# Designing a minibinder for plethodontid modulating factor

Target, plethodontid modulating factor from Plethodontinae: MRSTALLIVLVALFSTGEALRCYELDGTIVECEPGNDDICMYFNDGAEEFRRCGMRGECEDIDAIMKTDSTTFQCCSDDLCNA

Starting binder, 94 residues: SISKVIRFYLKNPPITRELRRMRERGIKEEMNRLVEEMLRLFLREIGEDEEKYRDILELYKKEDKEAFLREYDKVESEEVKAFLTLIKGFFEKQ

Predicted structure:
């Protein structure tokens, strides 16, 4: 029991320290869910501002269609980087 | 403007995630269905006529790349052309 309980506590501590956190649409902070936790996203086209967790493949898709400087789109992988 | 395509993409993660999974796994028939669904939803959002683009979508499904690219070049709507650029990329990755 003591060894098992210690192991559970250690795993929980390490697991929580690895999760990416991002700002969301309403300005709240979320811990990104598995399968949606590669990067944080920021988008602003002057009319709408957008923040969420995301995957690197989404960044690649948007980069393929983006041709103009009038729209700001960024992907970043540091904790809370999309402020 | 192209920002409308980016907004549509960002606001529809369940569909775009599934499309990426199908592309990675090479499941062509399901990928075609999702592409058609995405295009339909996008056209409704921007107020464009779905029938106007049915032929180019059929060229995509037939894998007639040269005919698709000829019709792609004729597309006047900046927003629809940007969306179709995403679809054009699917030819090149599979």
């Amino acid at each position: 029991m003591r060894s098992t309980a210690l192991l559970i506590v250690l795993v929980a501590l390490f697991s929580t320290g690895e999760a990416l956190r991002c700002y969301e649409l309403d300005g709240t902070i979320v811990e990104c869910e598995p399968g949606n936790d590669d990067i944080c996203m920021y988008f602003n086209d002057g009319a709408e501002e957008f923040r969420r967790c995301g995957m690197r493949g989404e960044c690649e898709d948007i980069d393929a269609i983006m041709k103009t400087d009038s729209t700001t789109f960024q992907c970043c992988s540091d904790d809370l980087c999309n402020a | 403007s192209i920002s409308k395509v980016i907004r549509f993409y960002l606001k529809n993660p369940p569909i775009t995630r599934e499309l990426r999974r199908m592309r990675e796994r090479g499941i062509k028939e399901e990928m075609n269905r999702l592409v058609e669904e995405m295009l339909r939803l996008f056209l409704r959002e921007i107020g464009e006529d779905e029938e106007k683009y049915r032929d180019i979508l059929e060229l995509y499904k037939k894998e007639d790349k040269e005919a698709f690219l000829r019709e792609y070049d004729k597309v006047e709507s900046e927003e629809v052309k940007a969306f179709l650029t995403l679809i054009k990329g699917f030819f090149e990755k599979q």

The target site has a hydrophobic patch (Met41, Phe43, Phe50, Ile62, Ile65) bordered by acidic residues (Asp45, Glu48, Glu58, Asp61). The binder meets it with helices 1, 2 and 6, and all mutations are in the binder. Every structure and effect described here comes from computation, and none has been measured.

## 1. p.Arg20Asn, p.Thr85Glu, p.Lys93Asn

Modeling suggests that, with these mutations, the binder loses much of its affinity. No reliable complex emerges. Binder Arg20, in helix 2, can no longer form its salt bridge to target Asp61, and position 85 now brings a charge toward target Ile65. Either could hurt, while the binder's loop residue Lys93 only grazed the target.

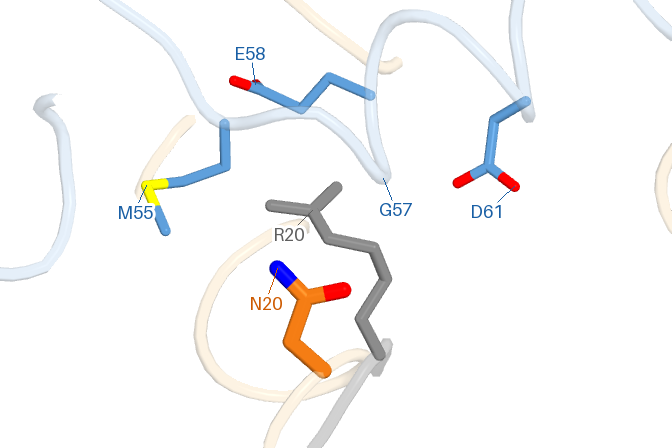
p.Arg20Asn overlaid on the earlier pose near target Gly57, Glu58 and Asp61, with the old side chain gray, the new one orange and target residues blue. In every panel, a dashed line is a polar contact in that particular model; the text counts only contacts that most of the models share.

## 2. p.Ile6Glu, p.Arg20Lys, p.Thr85Gln

With this variant, predicted affinity falls far below the running best. Again the binding mode is unresolved. Binder Ile6, in helix 1, lies against target Phe43, Ile62, Ile65 and Met66. Burying a carboxylate there is a plausible cause, though the other mutations may contribute.

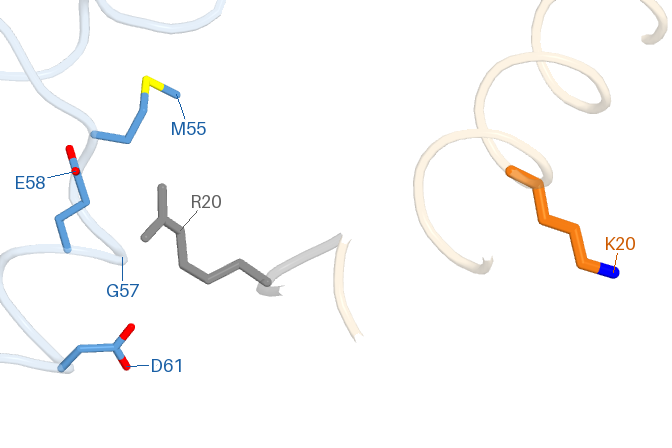
p.Arg20Lys overlaid on the earlier pose near target Gly57, Glu58 and Asp61.

## 3. p.Ile2Arg, p.Thr16Lys

In silico, this pair should leave affinity about the same. Binder Arg2 rests on target Ile65, and binder Lys16 forms a salt bridge to target Asp61. Hydrogen bonds to target Asp45 and Asn36 disappear, perhaps cancelling any gain.

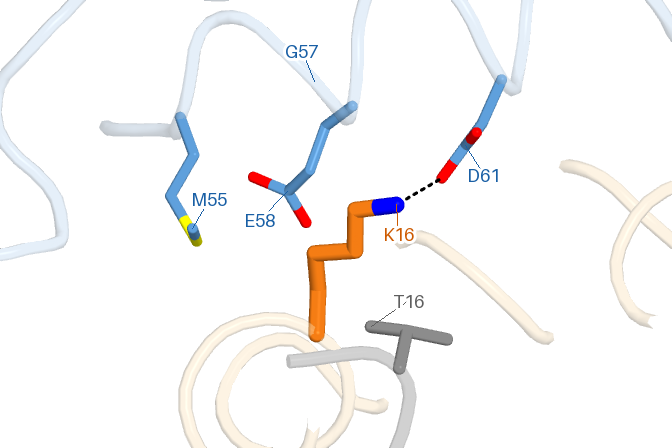
p.Thr16Lys beside target Met55, Gly57, Glu58 and Asp61.

## 4. p.Arg20His

With p.Arg20His, predicted binding goes up sharply, making this the running best. Histidine trades arginine's salt bridge to target Asp61 for a hydrogen bond, keeps contact with target Gly57 and adds target Met55. Nearby, binder Thr16 gains a hydrogen bond to target Glu58. A compact polar ring may fit here better than a long, flexible cation.

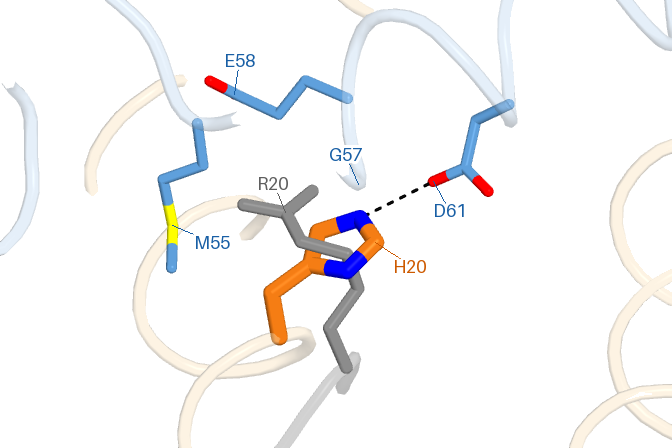
p.Arg20His beside target Met55, Gly57, Glu58 and Asp61.

## 5. p.Arg17Tyr, p.Ala82Met, p.Leu86Lys

This variant shows much poorer predicted binding. The model cannot place it with confidence. Binder Arg17 had paired with target Glu33, and binder Leu86, in helix 6, had covered target Asp61 and Ile65. Losing either contact could matter, as could the added bulk at binder position 82.

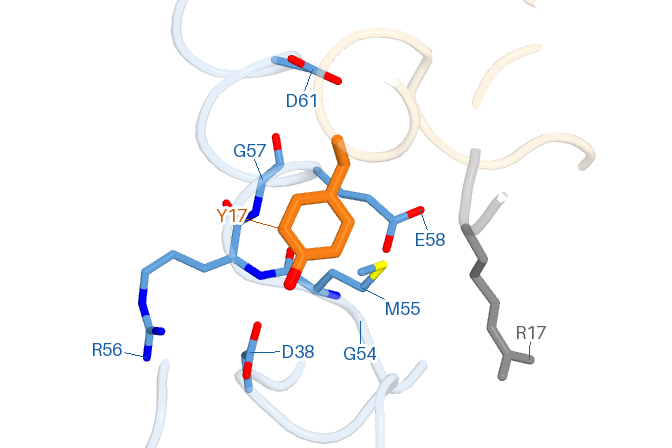
p.Arg17Tyr overlaid on the earlier pose near target Met55, Arg56 and Glu58.

## 6. p.Ser3Lys, p.Arg7Thr, p.Leu10Phe

This trio, compared with the running best, is predicted to reduce affinity greatly. Binder Phe10 reaches further than leucine, adding target Leu25, Arg51 and Phe73 but leaving Ile62. Binder Thr7 gives up the salt bridges to target Asp45 and Glu48, and binder Lys3 makes only glancing contact. The ring may shift helix 1 unfavorably, but its effect is not isolated.

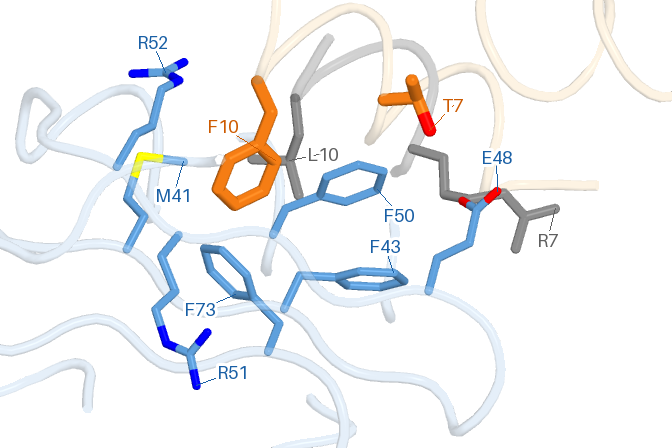
p.Leu10Phe and p.Arg7Thr among target Met41, Phe43, Glu48, Phe50 and Phe73.

## 7. p.Arg7Lys, p.Tyr9Asn

Modeling suggests a large loss of affinity with this pair. No dependable pose results. Lysine keeps the charge at binder position 7, whereas asparagine removes the ring of binder Tyr9, which lay across target Glu58, Asp61 and Ile62 and hydrogen-bonded to Asp61. Chemistry makes the tyrosine the likelier culprit.

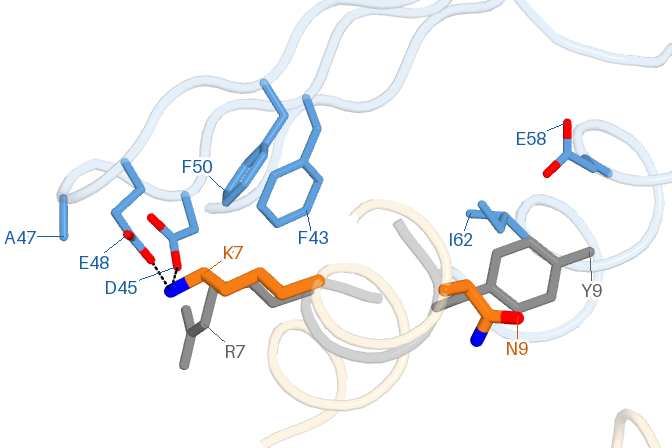
p.Arg7Lys and p.Tyr9Asn near target Asp45, Glu48, Glu58 and Ile62.

## 8. p.Ile15Leu

For this variant, predicted affinity roughly matches the running best. Neither isomer, in binder helix 2, touches the target consistently. A salt bridge appears elsewhere, between binder Lys93 and target Asp61, without evident benefit.

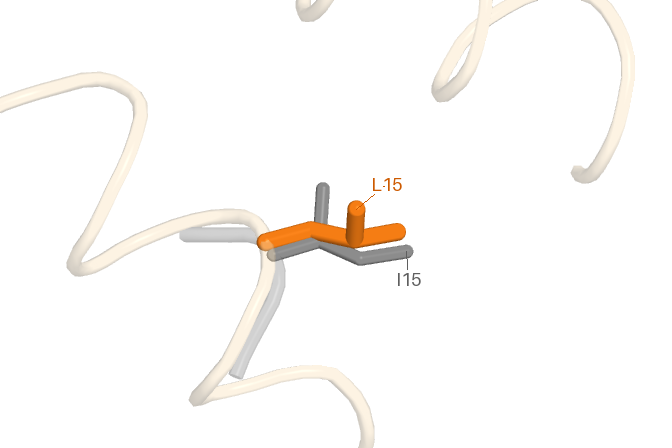
p.Ile15Leu, with no target residue close enough to draw.

## 9. p.Arg7Leu

In silico, p.Arg7Leu should hardly alter affinity. Leucine still lies against target Phe43 and Glu48 but cannot form salt bridges with Asp45 or Glu48. Those ion pairs therefore seem dispensable, which strengthens the suspicion that binder positions 9 and 10 mattered in variants 7 and 6, respectively.

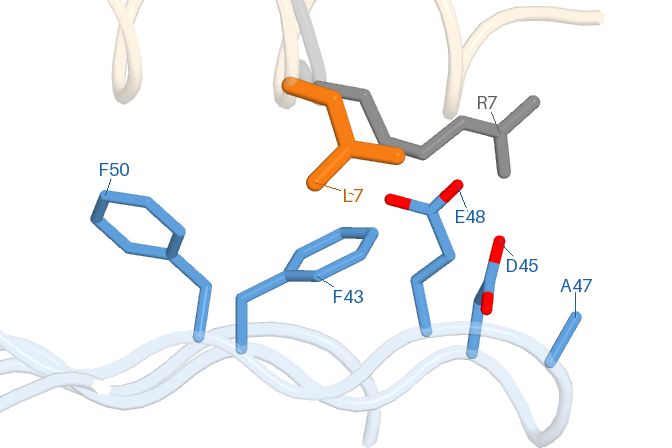
p.Arg7Leu beside target Phe43, Asp45, Glu48 and Phe50.

## 10. p.Leu86Met

With p.Leu86Met, predicted binding stays put. Methionine covers target Asp61 and Ile65 just as leucine does, so either nonpolar shape appears to serve.

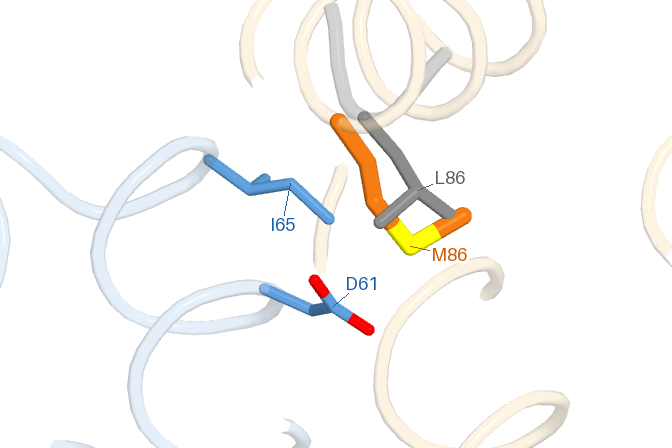
p.Leu86Met beside target Asp61 and Ile65.

## 11. p.Tyr72Lys, p.Phe90Tyr

This variant shows better predicted binding and becomes the running best, with His20 retained. Binder Tyr90, in helix 6, keeps phenylalanine's contact with target Asp61 and adds a hydrogen bond to it. Helix 1 also gains packing on target Ile65. The new hydroxyl is an attractive explanation, but binder position 72, away from the interface in helix 5, could act indirectly.

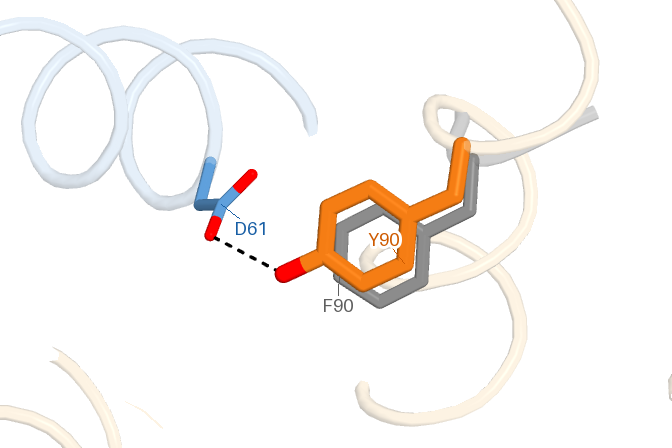
p.Phe90Tyr beside target Asp61.

## 12. p.Leu41Glu

Compared with the running best, p.Leu41Glu is predicted to reduce affinity severely. Contacts do not explain this, since neither side chain at this position in binder helix 3 engages the target. A charge replacing leucine may disturb the binder's own fold.

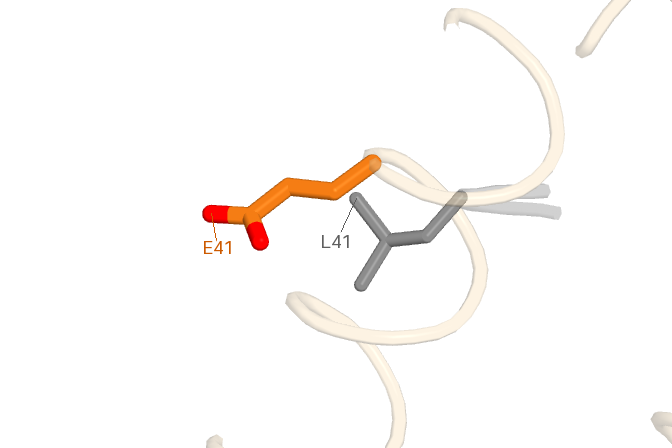
p.Leu41Glu, with no target residue within drawing range.

## 13. p.Thr85Ile

Modeling suggests that the binder retains its affinity with p.Thr85Ile. Both branched side chains sit against target Ile65, and the extra hydrophobicity brings no apparent reward.

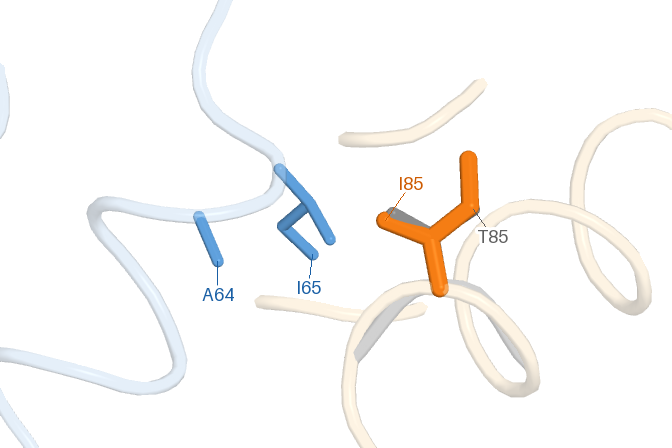
p.Thr85Ile beside target Ala64 and Ile65.

## 14. p.Leu10Met, p.Lys11Thr, p.Phe83Met

With this variant, predicted affinity increases, and all three mutations join the running best. Binder Met10 keeps contact with target Met41, Phe43 and Phe50 and the backbone hydrogen bond to Arg52, while exchanging Ile62 for Arg51. Binder Tyr9 gains its own backbone bond to target Arg52. Binder Thr11 stays on target Phe50 without lysine's salt bridge to Glu48, and binder position 83 remains off the interface. Flexible methionine may suit this patch better than leucine or phenylalanine, though the credit cannot be divided.

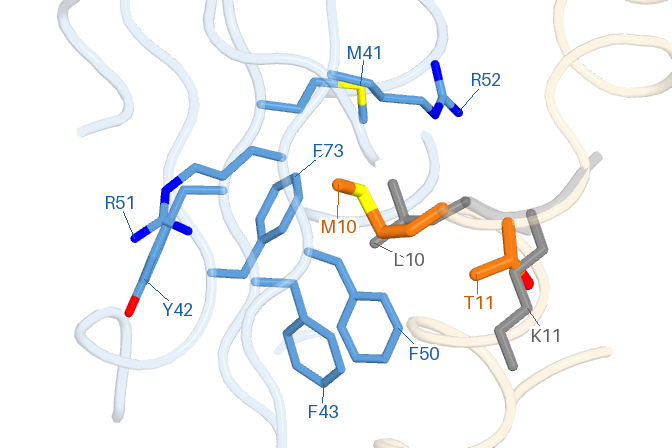
p.Leu10Met and p.Lys11Thr near target Met41, Phe43, Phe50, Arg51 and Arg52.

## 15. p.Val5Tyr, p.Arg17Tyr, p.Ala82Phe

In silico, these mutations should lower affinity substantially. Binder Tyr17 adds hydrogen bonds to target Arg52 and the Cys53 backbone, and binder Tyr5 and Phe82 both press on target Ile65. However, binder Met10 loses target Phe43, and binder Leu86 loses target Ile65. The rings may crowd out established packing.

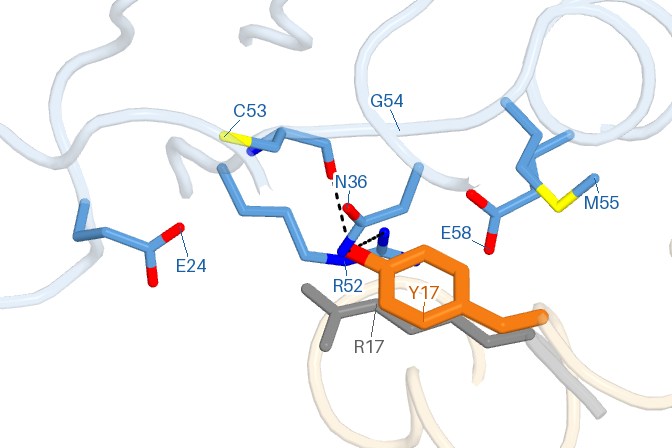
p.Arg17Tyr near target Asn36, Arg52, Cys53, Met55 and Glu58.

## 16. p.Ile6Arg, p.Arg23Lys, p.Glu24Tyr

With these mutations, predicted binding goes down steeply. Binder Arg6 stays on target Phe43 and reaches Met66 and a salt bridge with Asp45, but abandons Ile62. Binder positions 23 and 24 lose only marginal contacts. Together with variant 2, this suggests that position 6 tolerates neither charge, although neither mutation is tested alone.

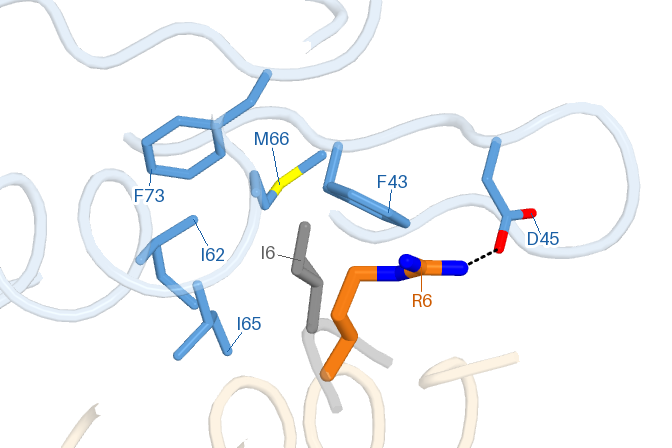
p.Ile6Arg among target Phe43, Asp45, Ile62 and Met66.

## The final design

Variant 14 is the overall best, with a confidently modeled interface and far stronger predicted binding than the start. It carries p.Leu10Met, p.Lys11Thr, p.Arg20His, p.Tyr72Lys, p.Phe83Met and p.Phe90Tyr.

Final binder: SISKVIRFYMTNPPITRELHRMRERGIKEEMNRLVEEMLRLFLREIGEDEEKYRDILELYKKEDKEAFLREKDKVESEEVKAMLTLIKGYFEKQ

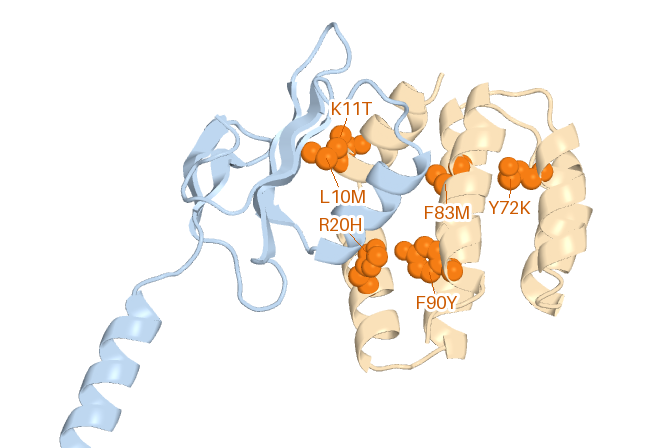
The final complex, with the target pale blue, the binder pale orange and the changed side chains as orange spheres.

## What this target wants

The predictions favor nonpolar side chains on the hydrophobic patch: binder Ile6 against target Phe43 and Ile62, and binder Met10 against target Met41, Phe43 and Phe50. Around target Asp61 they favor rings that donate hydrogen bonds, namely binder Tyr9, His20 and Tyr90, with His20 the only gain shown in isolation. Beside target Ile65, binder position 85 accepts threonine or isoleucine, and position 86 accepts leucine or methionine.

Salt bridges from binder positions 7 and 11 appear optional. The predictions argue against glutamate at binder position 41 and, less certainly because those mutations came in groups, against charge at position 6, loss of the ring at position 9, and added aromatic bulk at positions 5, 10, 17 and 82.